The target is a DUF4286 family protein from Cytophagales. Its site combines a stretch of β-strands bearing aromatic side chains with a neighbouring polar loop.

Target sequence: MIQYNLSLFFENSVEEKAILALRKIIVPEIEKQSFISRVYLFEITSHQEPDSKGFSLQCWIEPEFEKQLEIIEALVSGFLIEEFPNQHVYFPSQLKKL

The starting design is a helical minibinder of 86 residues: SYEERKQNAADAAELSSKIARDFGGQARALRARGQTSGPLVNALRVLRYEIESLARQAREEFPGDPEAEAIVRQFEESLRIVREGL

Structure prediction before any mutation:
């Protein structure tokens, strides 16, 4: 099982709108993808500054679908660029069980 | 397998390097203009924590392995870049 994680950071002025969009739009769109086993959305509670919060969008997949993660990143990136231009930063990470 | 775990570490080091260079560059460019970005700074701090953890794991998992030593050096270079961006 592979965990694909997007760490997402927003300007405070759009944070509430961004969280709602993640919960109501992005998570459901990811859940529709047949290669996705599970999707979770968390707030990152460590290593944060008070002027911006971080969030973890975690997608769990079987290893044979690793190439399909490009779909997830494109979906999330495209939405963020359209709705929150210049008000967000994100980076992916991928964890494989040892 | 040992080789699969080592390849996973190499992949993580390459990804970390790309992100560190991109975000570190953005942070330095903003700072040159007298600017900063709260989201970018927080991303760099989380990234620093993650790379530190990955480097530690690689040192512990693959002791004495020359290929892994190169992987750890790549994590350490990424950390240098991240720290310069903070």
């Amino acid at each position: 099982m592979i965990q694909y994680n997007l760490s997402l950071f927003f300007e405070n002025s759009v944070e509430e709108k961004a969280i709602l969009a993640l919960r109501k739009i992005i998570v459901p769109e990811i859940e529709k993808q047949s290669f996705i086993s599970r999707v979770y959305l968390f707030e990152i509670t460590s290593h944060q500054e008070p002027d911006s919060k971080g969030f973890s969008l975690q997608c769990w997949i079987e290893p044979e679908f690793e190439k399909q993660l490009e779909i997830i990143e494109a979906l999330v990136s495209g939405f963020l660029i359209e709705e929150f231009p210049n008000q967000h930063v994100y980076f992916p990470s991928q964890l494989k069980k040892l | 397998s040992y080789e699969e775990r080592k390849q996973n570490a190499a992949d993580a080091a390459e990804l970390s390097s790309k992100i560190a260079r991109d975000f570190g560059g953005q942070a330095r460019a903003l700072r040159a203009r007298g600017q900063t970005s709260g989201p970018l700074v927080n991303a760099l701090r989380v990234l620093r924590y993650e790379i530190e953890s990955l480097a530690r794991q690689a040192r512990e998992e693959f002791p004495g392995d020359p290929e892994a030593e190169a992987i750890v050096r790549q994590f350490e270079e990424s950390l240098r870049i991240v720290r310069e961006g903070l």

The binder's first helix runs past target Phe91, Lys96 and Leu98. Its second covers target Phe9 and Phe91 and meets the loop from His47 to Ser52. All structures and binding outcomes here are computed, and none has been checked by experiment.

## Glutamine at 50

Up, down or flat: where does E50Q take predicted binding? Flat, so the starting design stays.

On the binder's second helix, glutamate and glutamine both rest against target Phe91. They have nearly the same shape, which suggests that the negative charge adds little here.

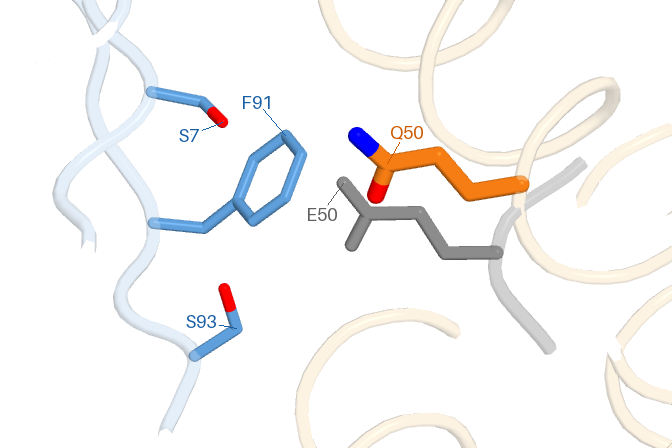
E50Q beside target Ser7, Phe91 and Ser93, with the old side chain gray, the new one orange and target residues blue. Throughout, dashed lines are the polar contacts of just the one model drawn; the discussion ignores those that don't recur across predictions.

## Valine at 15

Should we consider L15V a downgrade? Yes, it is a predicted downgrade, and it is dropped.

Binder Leu15, on the first helix, only grazes target Pro92 and Ser93, yet with valine the binder cannot be placed reliably. So light a contact hardly explains this. Valine's branching next to the backbone suits helices poorly, which may contribute.

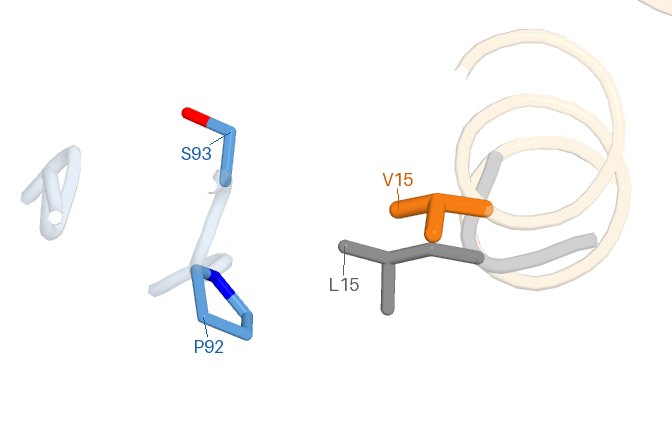
L15V beside target Pro92 and Ser93.

## Histidine at 42

Is N42H better, worse or the same? It is predicted to be far better, and becomes the best design so far.

Binder Asn42, on the second helix, lies against target Phe9 and hydrogen-bonds to the loop backbone at Glu49 and Ser52. Histidine keeps the Phe9 contact, bonds to Ser52, and moves its backbone bonds to Ser46 and His47. Binder Pro39 also gains contact with target Ser52, and binder Val46 with target His47. A ring that can both pack and hydrogen-bond seems well suited to this junction of aromatic strand and polar loop.

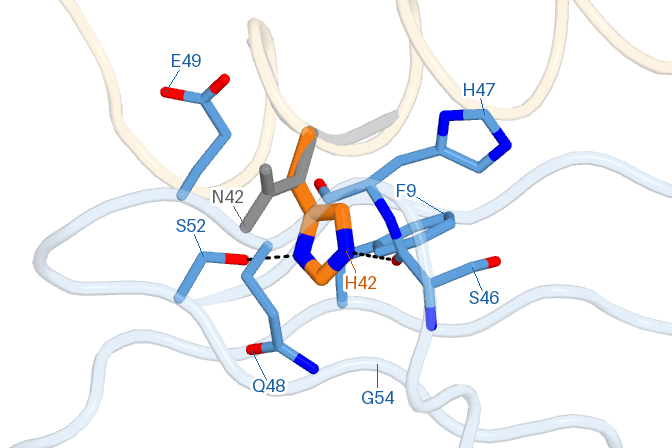
N42H among target Phe9, Ser46, His47, Glu49 and Ser52.

## Glutamate at 11, methionine at 50

Is the binder worse after D11E/E50M? Yes, it is expected to bind worse, and neither change stays.

Binder position 11 has no lasting contact with the target in either form, and Met50 touches target Phe91 as glutamate did. The losses lie at the loop: binder His42 gives up its bond to target Ser46 and its packing with His47, and binder Arg45 stops leaning on target Glu49. We cannot assign the cost to either change alone.

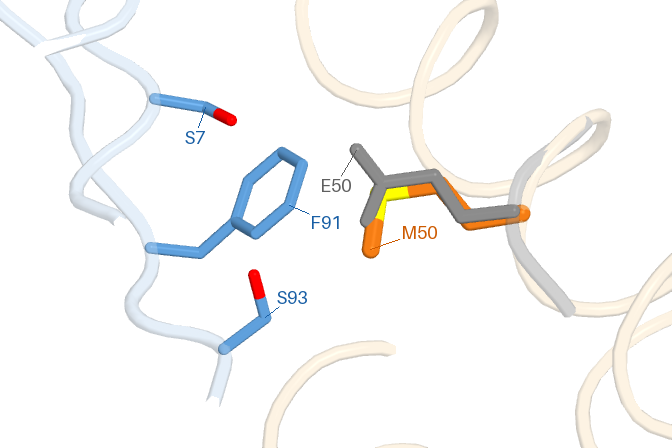
E50M near target Ser7, Phe91 and Ser93.

## Arginine at 43, aspartate at 61

Is A43R/E61D likely to strengthen binding? No, it is predicted to weaken it greatly, and is set aside.

Binder Ala43, on the second helix, nestles against target Phe9 and Phe91, while binder Glu61 makes no consistent contact. The candidate has no dependable bound arrangement. A long, charged arginine probably crowds the aromatic rings, although the paired change leaves that unproven.

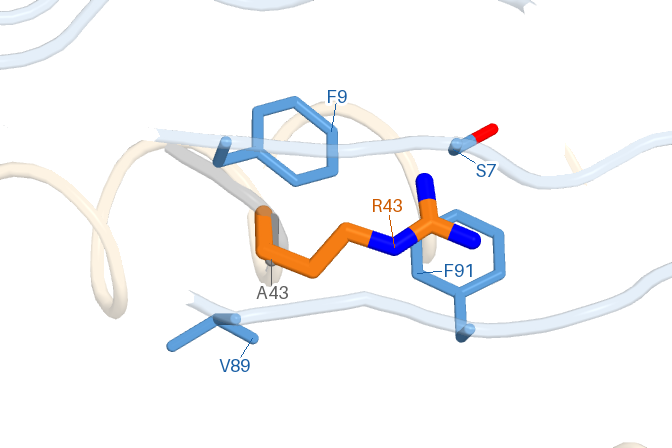
A43R laid onto the earlier design's pose, with target Ser7, Phe9, Val89 and Phe91.

## Leucines at 42 and 43

Does H42L/A43L send predicted binding up, down or nowhere? Sharply down, so both changes are discarded.

No convincing complex emerges. Leucine cannot make the side-chain hydrogen bonds that binder His42 offers the target loop, and at binder position 43 it adds bulk against target Phe9 and Phe91. Either could be responsible.

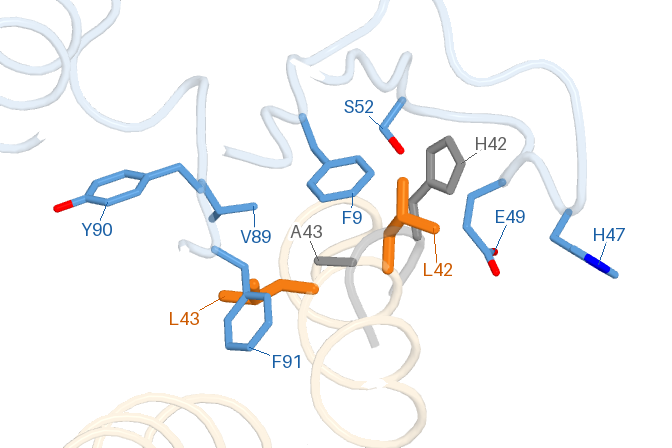
H42L/A43L with target Phe9, His47, Glu49, Ser52 and Phe91.

## Lysine at 50

Does E50K count as a step down from the best design so far? No, the prediction is essentially a lateral move, and Glu50 stays.

Binder Lys50 still meets target Phe91, so even reversed charge appears tolerable. Binder His42 loses its bond to target Ser46 and its packing with His47, as it does with D11E/E50M. Those losses alone therefore seem insufficient to explain that earlier decline.

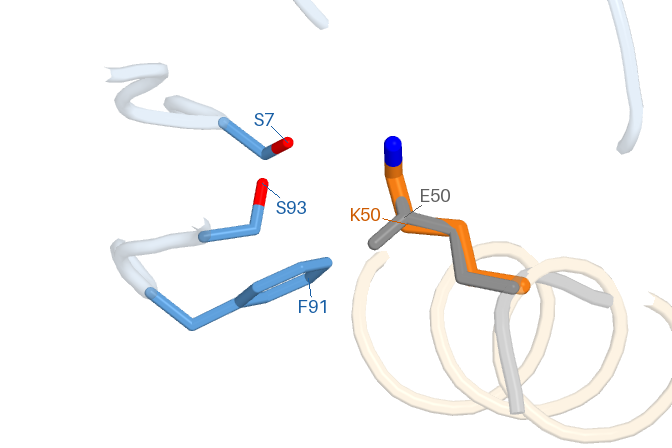
E50K near target Ser7, Phe91 and Ser93.

## Arginine at 41

How does V41R compare: better, worse or the same? Better in modelled binding, and it is carried forward with N42H.

Binder Val41, on the second helix, touches target Glu49 but offers nothing to its charge. Arginine keeps the contact and adds a salt bridge, while binder His42 gains contact with target Gln48. Pairing with the acidic loop is the likely benefit.

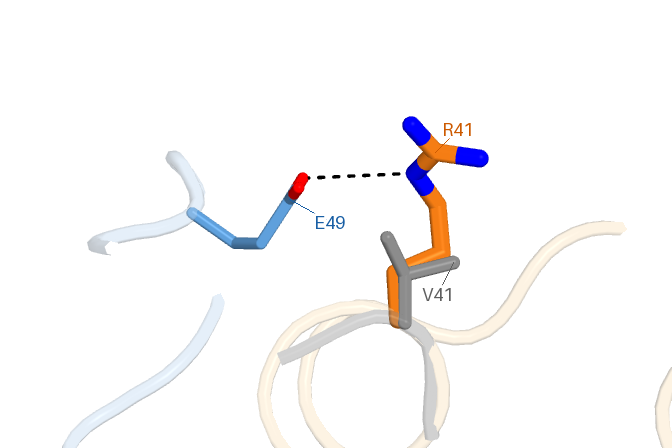
V41R beside target Glu49.

## Asparagine at 19, leucine at 23

Does I19N/F23L leave us with a worse binder? No, it is predicted to bind better, and both changes join the best design so far.

On the binder's first helix, Ile19 and Phe23 both lie against target Phe91, with Phe23 also reaching target Val89. Their replacements keep the Phe91 contact; leucine lets go of Val89, and asparagine adds a hydrogen bond to the backbone of target Pro92.

Elsewhere, binder Asp11 forms a salt bridge with target Lys96, binder Leu15 and Ala43 settle against target Ser93 and Val89 respectively, and binder Glu50 leaves Phe91. The helices may be seating more snugly, but the credit belongs to the pair.

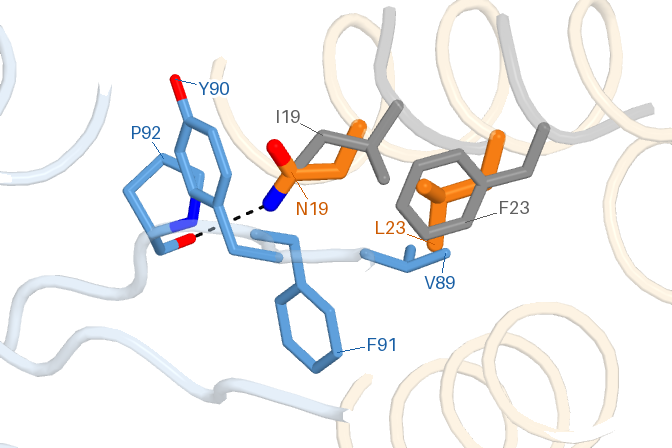
I19N/F23L with target Val89, Tyr90, Phe91 and Pro92.

## Tryptophan at 39

Should we expect P39W to strengthen binding? No, it is probably neutral, and proline stays.

Binder Pro39, early in the second helix, touches target Phe9, Phe10, Glu11, Ser52 and Val89. Tryptophan extends this to Gln87 and His88. However, binder Ala43 loses contact with target Val89 and Phe91, and binder Arg45 loses its packing with target Glu49, so gains and losses may cancel.

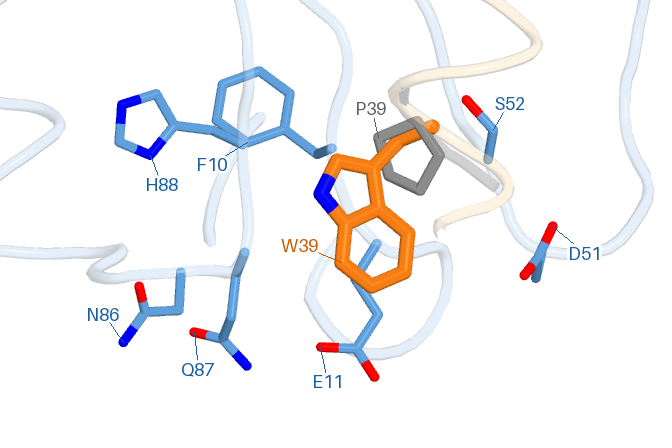
P39W among target Phe10, Glu11, Ser52, Gln87 and His88.

## Histidine at 5, glutamate at 8

Up, down or flat for R5H/N8E? Predicted binding is flat, and the pair is not kept.

On the binder's first helix, Arg5 rests on target Leu98, which histidine merely brushes. Binder Glu8 touches target Lys96 as asparagine did, but binder Asp11 loses its salt bridge to that lysine. This end of the interface appears forgiving.

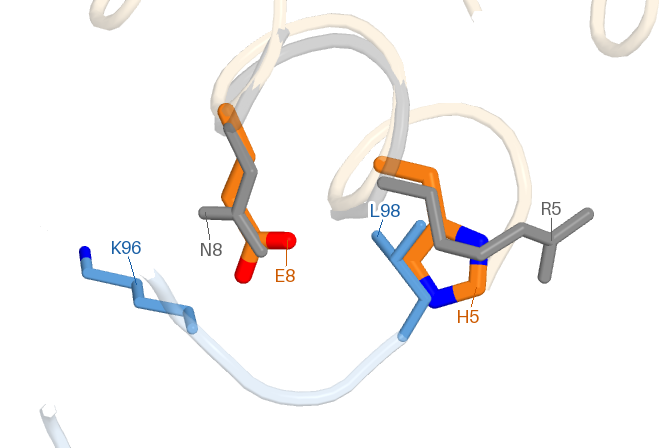
R5H/N8E beside target Lys96 and Leu98.

## Glutamate at 41, leucine at 43

Would you call R41E/A43L a downgrade? Yes, a large one by prediction, and it is dropped.

The candidate finds no reliable position on the target. Glutamate replaces the binder's Arg41 salt bridge with a charge that should repel target Glu49, and leucine must fit where binder Ala43 meets target Phe9, Val89 and Phe91. The two effects cannot be separated here.

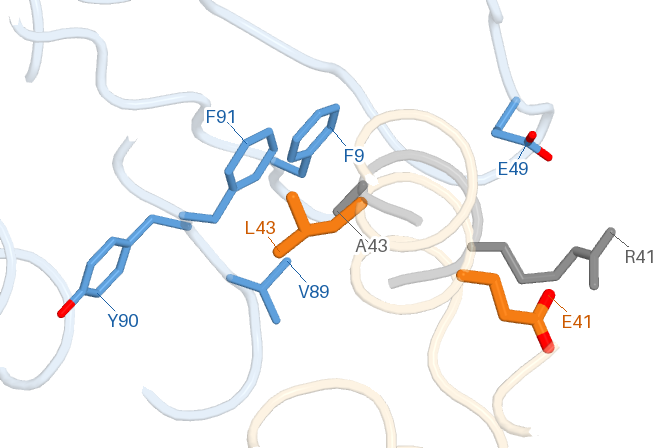
R41E/A43L with target Phe9, Glu49, Val89 and Phe91.

## Phenylalanine at 49

Is Y49F better than the best design so far, worse, or the same? Its computed binding is about the same, so tyrosine remains.

Either ring on the binder's second helix lies against target His47. The hydroxyl is the only difference, and it appears dispensable.

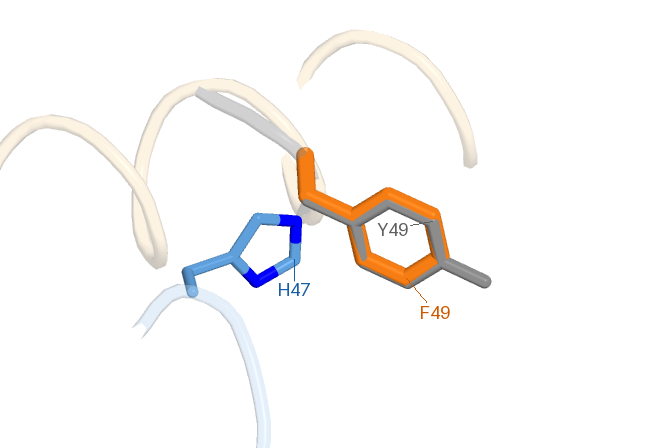
Y49F beside target His47.

## Glutamate at 43

Is the binder worse after A43E? Yes, it is predicted to bind far worse, and alanine stays.

Binder Ala43 fits against target Phe9, Val89 and Phe91, whereas glutamate yields no trustworthy complex. Here a change at 43 is enough by itself, probably because it pushes bulk and charge into a tight, nonpolar space. Crowding would also fit the candidates carrying arginine or leucine there.

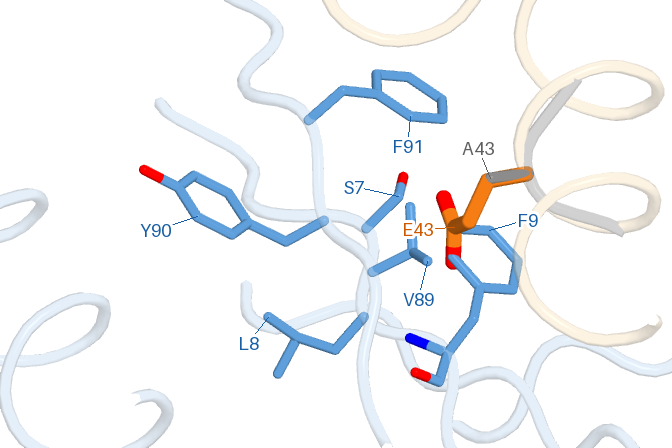
A43E laid onto the earlier design's pose, with target Phe9, Val89, Tyr90 and Phe91.

## Glutamate at 8, aspartate at 26

Is N8E/Q26D likely to tighten binding? No, the prediction is roughly neutral, and neither change is kept.

Binder Glu8 only skims target Lys96, and binder Asp26 loses glutamine's faint contact with target Val89. Binder Arg5 also parts from target Leu98, and the salt bridge from binder Asp11 to target Lys96 disappears. Again, these outer contacts of the first helix seem to contribute little.

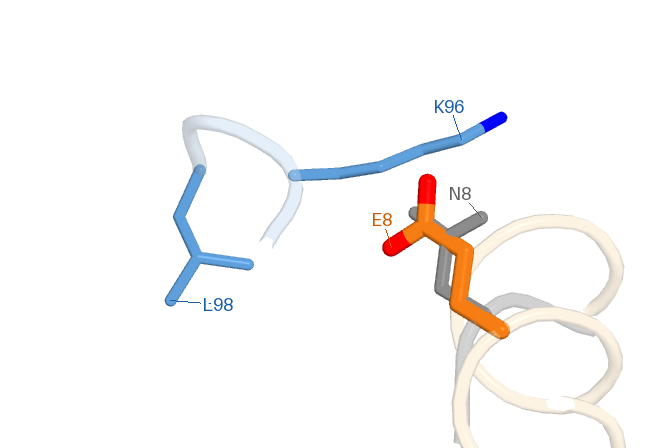
N8E beside target Lys96 and Leu98.

## Tryptophan at 42

Which way does H42W move predicted binding: up, down or flat? Down, so histidine stays.

Binder Trp42 keeps the bonds to the backbone of target Ser46 and His47 and spreads onto target Ile44, Lys53 and Gly54. It lacks histidine's hydrogen bond to target Ser52. That loss, or the difficulty of housing a larger ring, may outweigh the broader contact.

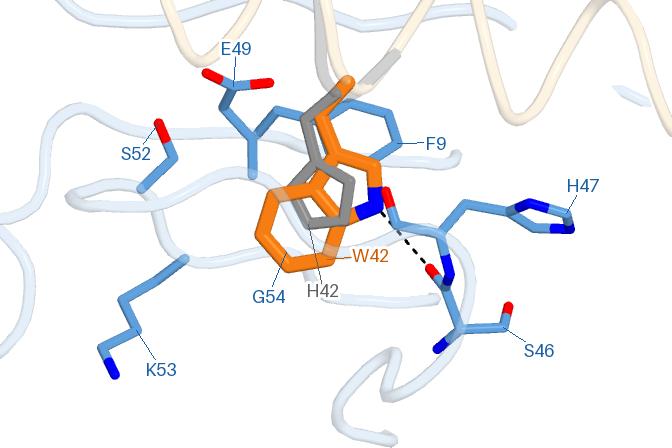
H42W among target Phe9, Ser46, His47, Ser52, Lys53 and Gly54.

## What the target asks of a binder

The best design overall carries I19N/F23L/V41R/N42H. It is predicted to bind far better than the start, with a confidently modelled interface.

Its sequence is: SYEERKQNAADAAELSSKNARDLGGQARALRARGQTSGPLRHALRVLRYEIESLARQAREEFPGDPEAEAIVRQFEESLRIVREGL

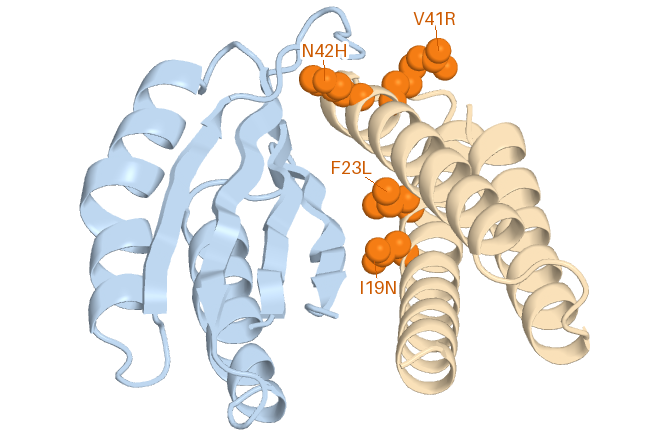
The whole final complex, with the target pale blue, the binder pale orange and the side chains that differ from the start as orange spheres.

The predictions favor a second helix that sits close to the target's strands. Binder position 43 is best left as alanine against target Phe9, Val89 and Phe91, with binder Pro39, Val46 and Leu47 supplying nonpolar contact around it. At the target loop, they favor histidine at binder position 42 for packing and hydrogen bonds, and arginine at 41, which joins binder Arg45 in pairing with target Glu49.

On the first helix, they favor leucine over valine at 15, and Asn19 together with Leu23 over target Phe91, where the asparagine can bond to the backbone of target Pro92. Binder positions 5, 8, 26, 39 and 49 tolerate the changes tried, and 50 accepts glutamine or lysine. The predictions argue against bulk or charge at 43 and, less certainly, against an acid at 41 or leucine at 42. They also give no reason to enlarge a side chain just to touch more of the target, since tryptophan is neutral at 39 and worse than histidine at 42.